Client: How does a nanobody grip a patch of strands and loops where greasy side chains lie among charged ones? Burying the former should help, but stripping water from the latter has a cost. My target is a DUF1344 domain-containing protein from Hyphomicrobiales.

Target sequence: MIGLVGLCSLAGLQATSAHAASVTNQNGEPHTLAVTEDGVKSELVVGAGETLTFCLTGCFITLPNGDRAALAGPESVELVGDGAIINR

Starting nanobody: QVQLVESGGGLVQAGGSLRLSCAASGFTSSILIMAWFRRAPGKEREFVAAITWSTGNTYYADSVKGRFTISRDHAKNTVSLQMNSLRPEDTAVYYCAASTRRVVPLGVPESYDYWGQGTRVTVSA

Predicted structure:
Amino acid sequence: MIGLVGLCSLAGLQATSAHAASVTNQNGEPHTLAVTEDGVKSELVVGAGETLTFCLTGCFITLPNGDRAALAGPESVELVGDGAIINR
Amino acid sequence: QVQLVESGGGLVQAGGSLRLSCAASGFTSSILIMAWFRRAPGKEREFVAAITWSTGNTYYADSVKGRFTISRDHAKNTVSLQMNSLRPEDTAVYYCAASTRRVVPLGVPESYDYWGQGTRVTVSA
């Protein structure tokens, strides 16, 4: 009982900020999205068809060609080909 | 450079259908997404529909969902907009647009770097 409660509870209880952005990878292979939040640069690896929540307090995303956008938080980002579509 | 040419506009009665076509030429391999925008008299250009070039993902304005269908043909480098159940408020000049940028805010006209000259659609009552 203890092991089931710990594992199931952690897996089923992801908190999502009302102002967080989401990213969905529409490609058939994993893609990486460069993210800068509060001045800290990181990479977000998004599996094929996977949706992740990120950008909890606002952030910038940057693509390999240098294109970038500021996100306020509630945007839906879709990775398609080598680019990103931002749906607000 | 990319060049876009629209066709298929015209006059149709309410409840009718039209199919718009947009032929792309030039360096089309760099296109990320193609879209249709429209401008009614006295109004700003508004987003209608878009399709991602490589993956075929589609997006629609709420006002046209269920009535309009966007599609692409890679062999002909064309994008089409099938418009069904047309209403007088669909009357506008329809513009084909393309973006070669890698980050594209969907409904923002300034994020599209190539535009056609437009094709007029008039829907009579």

Consultant: At the start, the binder's CDR3 makes backbone hydrogen bonds with target Ala84 and Ile86, while CDR1 and CDR2 cover target Val80 and Ile85. All structures and binding effects here are computed, with no experimental measurements behind them. Numbering is sequential along each chain, not by an antibody scheme. Each variant is compared with the baseline, the best design so far.

Client: What happens with L32Y+V103L, in CDR1 and CDR3?

Consultant: Predicted binding is greatly reduced. In the baseline, binder Leu32 rests on target Val80, Gly83 and Ile85, and binder Val103 on target Leu63, Asp67 and Ile86. The variant has no reliable placement, and neither enlargement can be blamed alone.

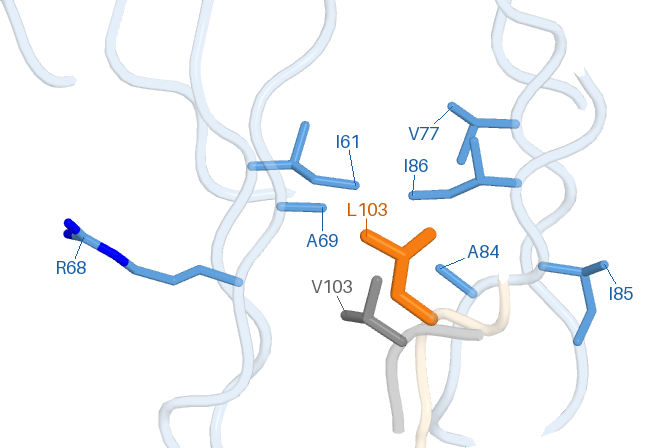
V103L is overlaid on the baseline pose near target Ala69 and Ile86, with the old side chain gray, the new one orange and target residues blue. The close-ups each come from a single predicted structure, whose polar contacts are dashed; some don't hold up in repeat predictions, and the text doesn't count them.

Client: And L32Y+V104H?

Consultant: The predicted effect is positive, making this the baseline. Binder Tyr32 still touches target Gly83 and Ile85 and adds hydrogen bonds to the backbone of Val80 and Ala84, which leucine's side chain cannot make. In CDR3, His104 keeps valine's backbone bonds but loses its packing against target Ile85. Binder Ile33 also leaves that residue, while binder Asn57 moves from target Gln26 to Val80. The tyrosine bonds plausibly help, though the edits are not separated.

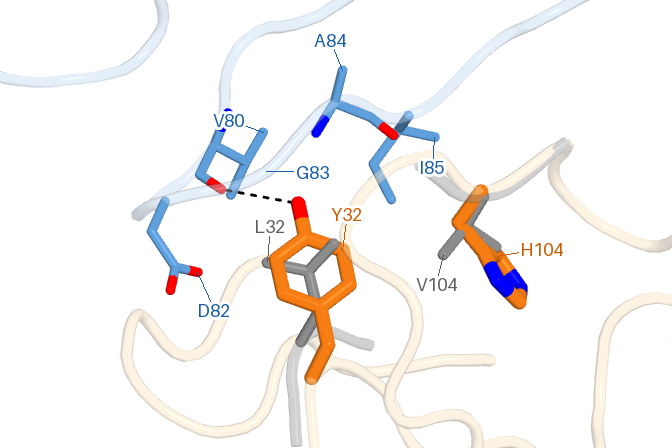
L32Y+V104H appears with target Val80, Gly83, Ala84 and Ile85.

Client: What about T52I in CDR2?

Consultant: It is predicted to be severely damaging. Binder Thr52 lies against target Val80, whereas isoleucine finds no lasting contact. The pose shifts, and binder Tyr32 loses target Ile85. Replacing a hydroxyl with a larger nonpolar group apparently spoils the fit, even beside a valine.

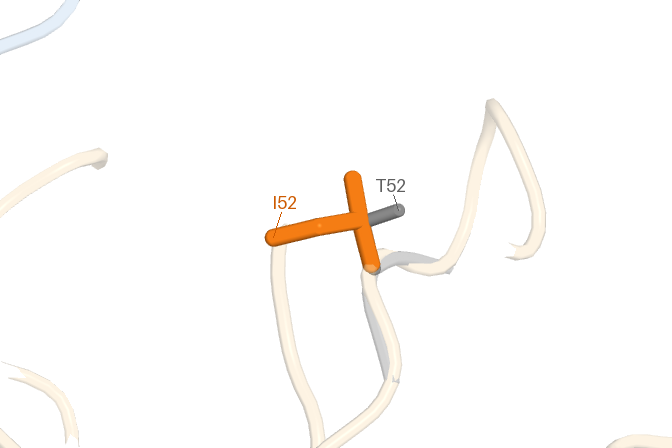
T52I is shown with the earlier binder laid onto the variant's pose.

Client: How does N57L fare in the same loop?

Consultant: The predicted effect is strongly negative. Binder Asn57 also touches target Val80, but with the similarly sized, nonpolar leucine, no dependable pose emerges. The contacts do not explain why.

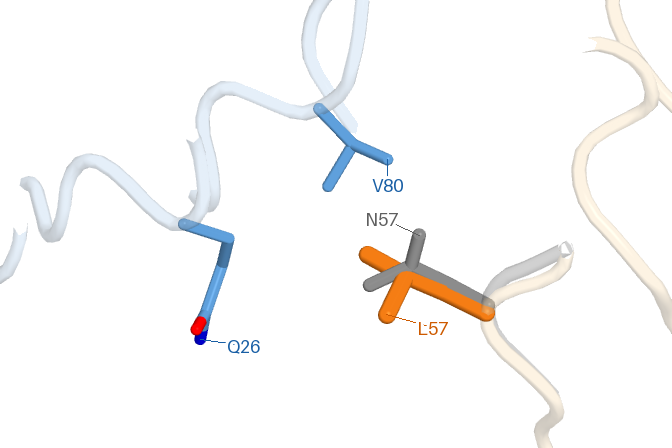
N57L is superimposed on the baseline pose beside target Gln26 and Val80.

Client: What does R101Y+L106I do in CDR3?

Consultant: It sharply reduces predicted binding. Binder Arg101 only grazes target Asp67; tyrosine packs there and hydrogen-bonds to the backbone of target Arg68. However, binder Ile106, while still touching target Ile85, lacks leucine's backbone bond to Ile86, and binder Tyr32 loses its bond to target Ala84. These losses along the strand may outweigh the gains.

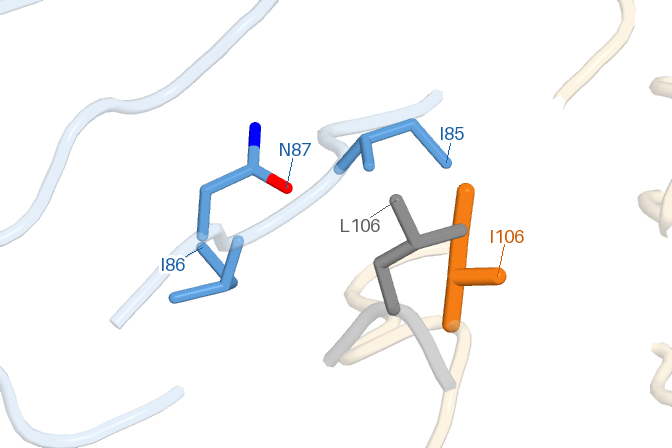
L106I is drawn with target Ile85, Ile86 and Asn87.

Client: And R102M?

Consultant: Predicted binding is reduced. In CDR3, Arg102 forms a salt bridge with target Asp82 and lies against Asn65, Asp67 and Gly83. Methionine preserves the backbone hydrogen bonds but gives up the salt bridge and the packing on target Asn65 and Asp67. This acidic corner seems to prefer a positive charge.

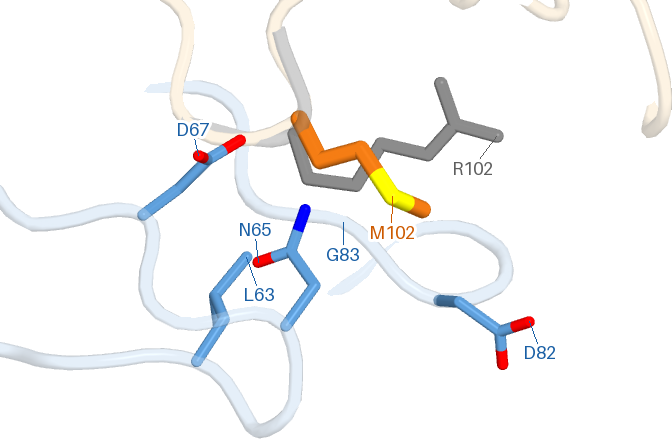
R102M sits among target Asn65, Asp67, Asp82 and Gly83.

Client: What comes of Y32Q+R102Y?

Consultant: The pair is predicted to be highly damaging. It removes both the binder tyrosine that bonds to the target backbone and the arginine paired with target Asp82. Either loss could matter, and the new pose is too uncertain to interpret.

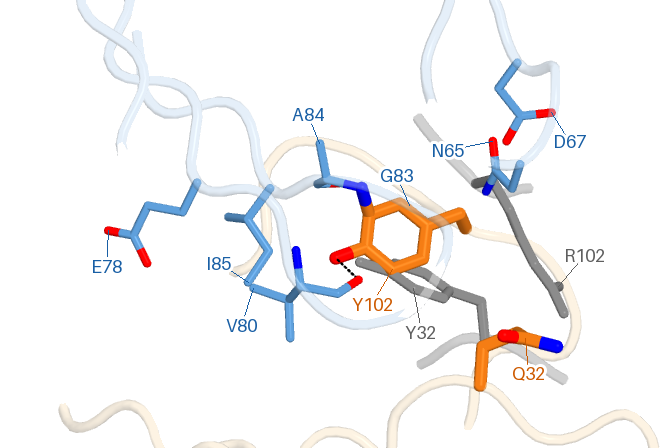
Y32Q+R102Y is shown near target Asn65, Asp67, Val80 and Ile85.

Client: How about T52S+H104V?

Consultant: Predicted binding is much reduced, with no trustworthy pose. Serine lacks the methyl group of binder Thr52, which may support packing against target Val80. Valine at binder position 104 already makes the backbone bonds in the starting design, so suspicion falls on serine, without proof.

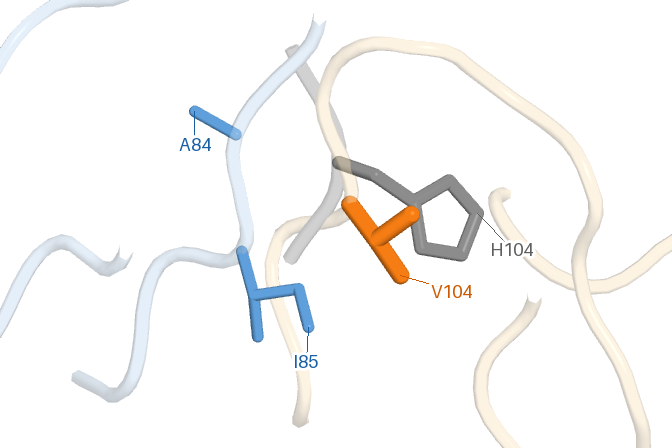
H104V appears beside target Ala84 and Ile85.

Client: And H104V+P105L?

Consultant: This is predicted to be advantageous, and both edits join Tyr32 in the baseline. Binder Val104 keeps histidine's backbone bonds to target Ala84 and Ile86. Where binder Pro105 hardly reaches target Ile86 and Arg88, leucine settles against both, although binder Arg102 stops packing on target Asp67. Extra burial is a likely benefit, but neither edit is tested alone.

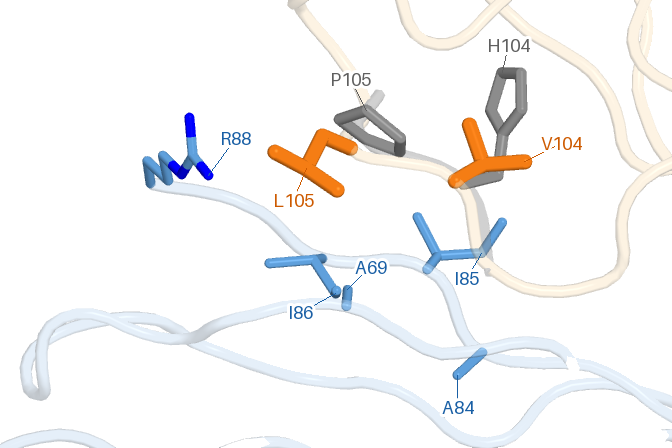
H104V+P105L is drawn with target Ala84, Ile85, Ile86 and Arg88.

Client: What follows from V103F+L105P?

Consultant: A large negative effect is predicted, and the binder cannot be placed with confidence. Its Val103 normally nestles against target Leu63, Asp67 and Arg68, where a ring may be too bulky. Restoring proline presumably also sacrifices leucine's packing.

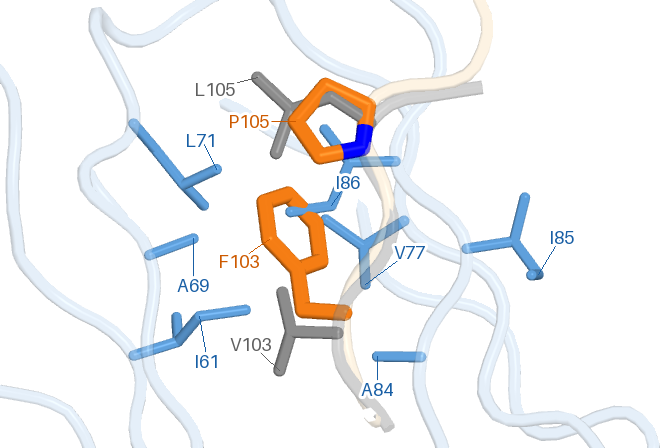
V103F+L105P is overlaid on the baseline pose near target Ala69, Leu71 and Ile86.

Client: What about V103Y alone?

Consultant: It is predicted to be very damaging. Binder Tyr103 touches target Ala69 and Ile86 instead of valine's partners Leu63, Asp67 and Arg68. This single edit suggests that a large ring cannot occupy valine's niche.

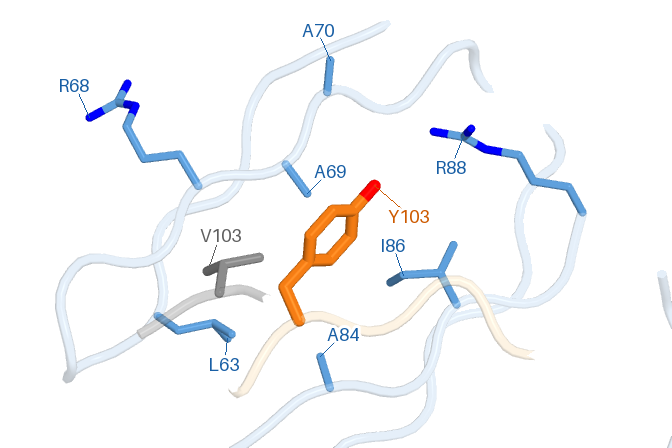
V103Y is shown among target Leu63, Arg68, Ala69 and Ile86.

Client: And V103R+L105P?

Consultant: Predicted binding is again greatly reduced, without a credible pose. Although binder Val103 borders the acidic target Asp67, a long, charged arginine may fit poorly there. The accompanying loss of binder Leu105 clouds that inference.

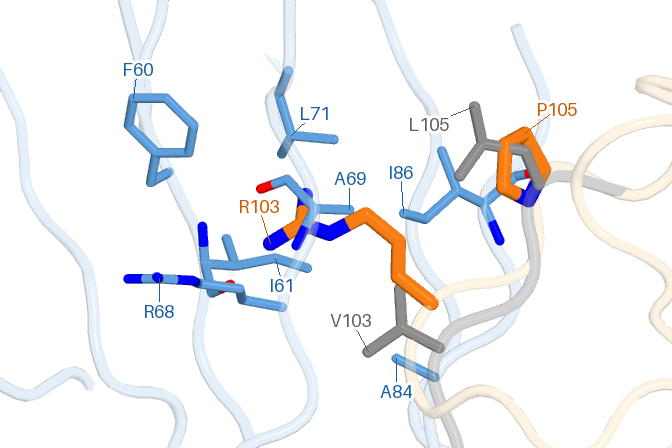
V103R+L105P is laid onto the baseline pose near target Arg68, Ala69 and Ile86.

Client: How does N57F+V108E compare?

Consultant: Predicted binding is essentially unchanged, so the baseline stays. Binder Phe57 retains asparagine's contact with target Val80 and adds Gln26, while CDR3 position 108 has no persistent contact before or after. Since phenylalanine is tolerated in this pair, the N57L result is hard to blame simply on lost polarity.

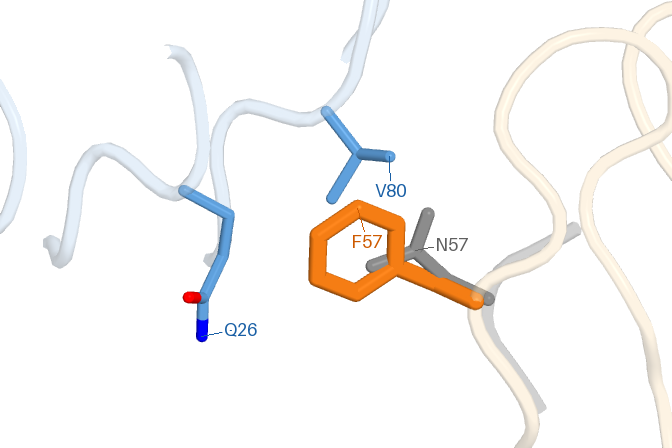
N57F appears with target Gln26 and Val80.

Client: What does L105W do?

Consultant: Predicted binding is improved, and the edit enters the baseline. Binder Leu105 touches target Ile86 and Arg88; tryptophan keeps Ile86, gives up Arg88 and reaches Ala69, Leu71 and Glu75. Its broad ring probably covers more of this largely nonpolar patch.

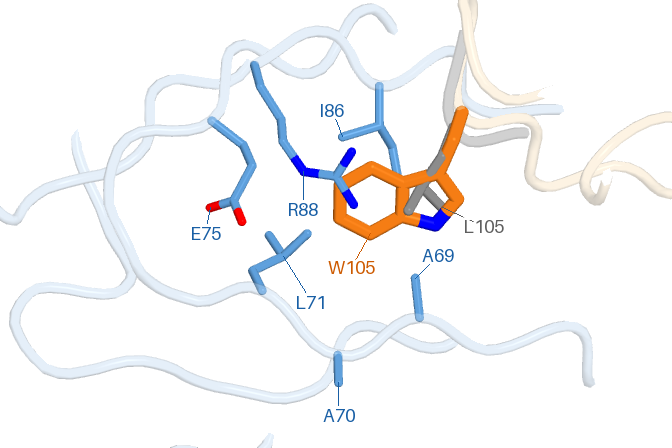
L105W is drawn with target Ala69, Leu71, Glu75, Ile86 and Arg88.

Client: And V103W?

Consultant: The predicted effect is strongly negative. Of valine's target partners Leu63, Asp67 and Arg68, tryptophan retains only Leu63, and binder Trp105 loses target Ala69. Bulk here seems to disturb neighboring packing too.

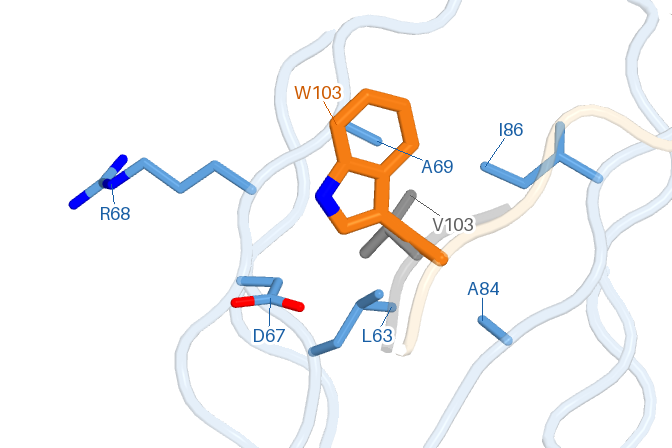
V103W sits near target Leu63, Asp67, Arg68 and Ala69.

Client: What about Y59T+R102M?

Consultant: Together they are predicted to be severely damaging. In CDR2, Tyr59 hydrogen-bonds to target Glu78 and lies against it and Ile85; the shorter threonine holds neither. Binder Met102 again forfeits the salt bridge to target Asp82. The setback exceeds that of R102M alone, suggesting that the tyrosine contributes, although the baselines differ.

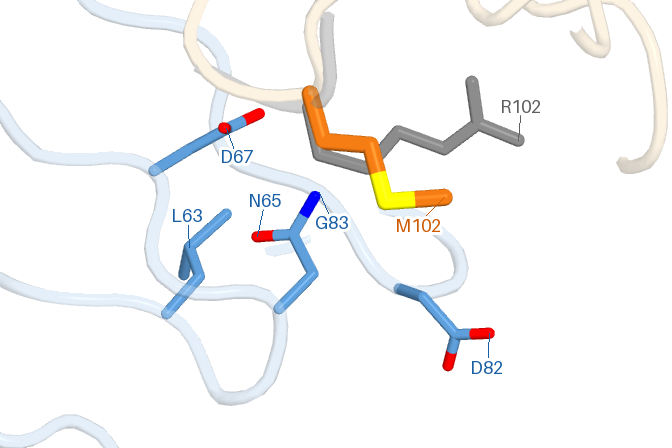
R102M is shown with target Asn65, Asp67 and Asp82.

Client: Which design comes out best overall?

Consultant: The one carrying L32Y+P105W relative to the start, with position 104 back at valine. Its predicted binding is greatly improved, and its interface is modelled with confidence.

Final nanobody: QVQLVESGGGLVQAGGSLRLSCAASGFTSSIYIMAWFRRAPGKEREFVAAITWSTGNTYYADSVKGRFTISRDHAKNTVSLQMNSLRPEDTAVYYCAASTRRVVWLGVPESYDYWGQGTRVTVSA

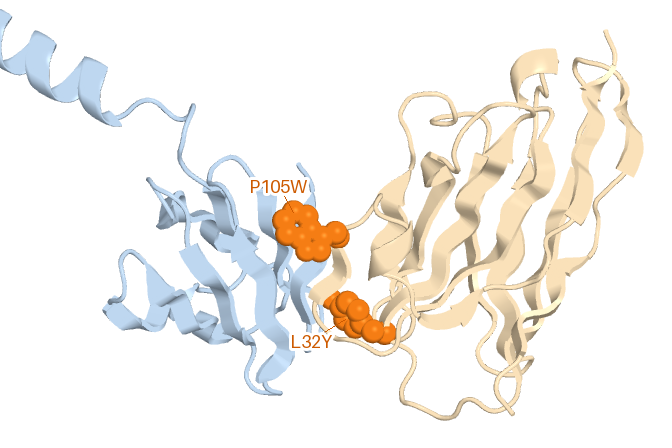
The whole final complex has the target pale blue, the binder pale orange and side chains that differ from the start as orange spheres.

Client: So what does this target want from a binder?

Consultant: The predictions favor a CDR3 whose backbone, at positions 102, 104 and 106, pairs with the target strand at Ala84 and Ile86. Along that loop, they favor positively charged Arg102 facing target Asp82, compact Val103 against target Leu63, and broad, aromatic Trp105 over target Ala69, Leu71 and Ile86. Elsewhere, binder Tyr32 and Tyr59 combine packing with hydrogen bonds, to the target backbone and target Glu78 respectively, while the small binder Thr52 suits target Val80.

They argue against enlarging binder Val103, neutralizing Arg102, or placing isoleucine at 52 or leucine at 57. Paired edits also caution against shortening binder Tyr59 or disturbing the backbone bond of Leu106. Added nonpolar bulk appears useful where it has room to spread, as at binder position 105.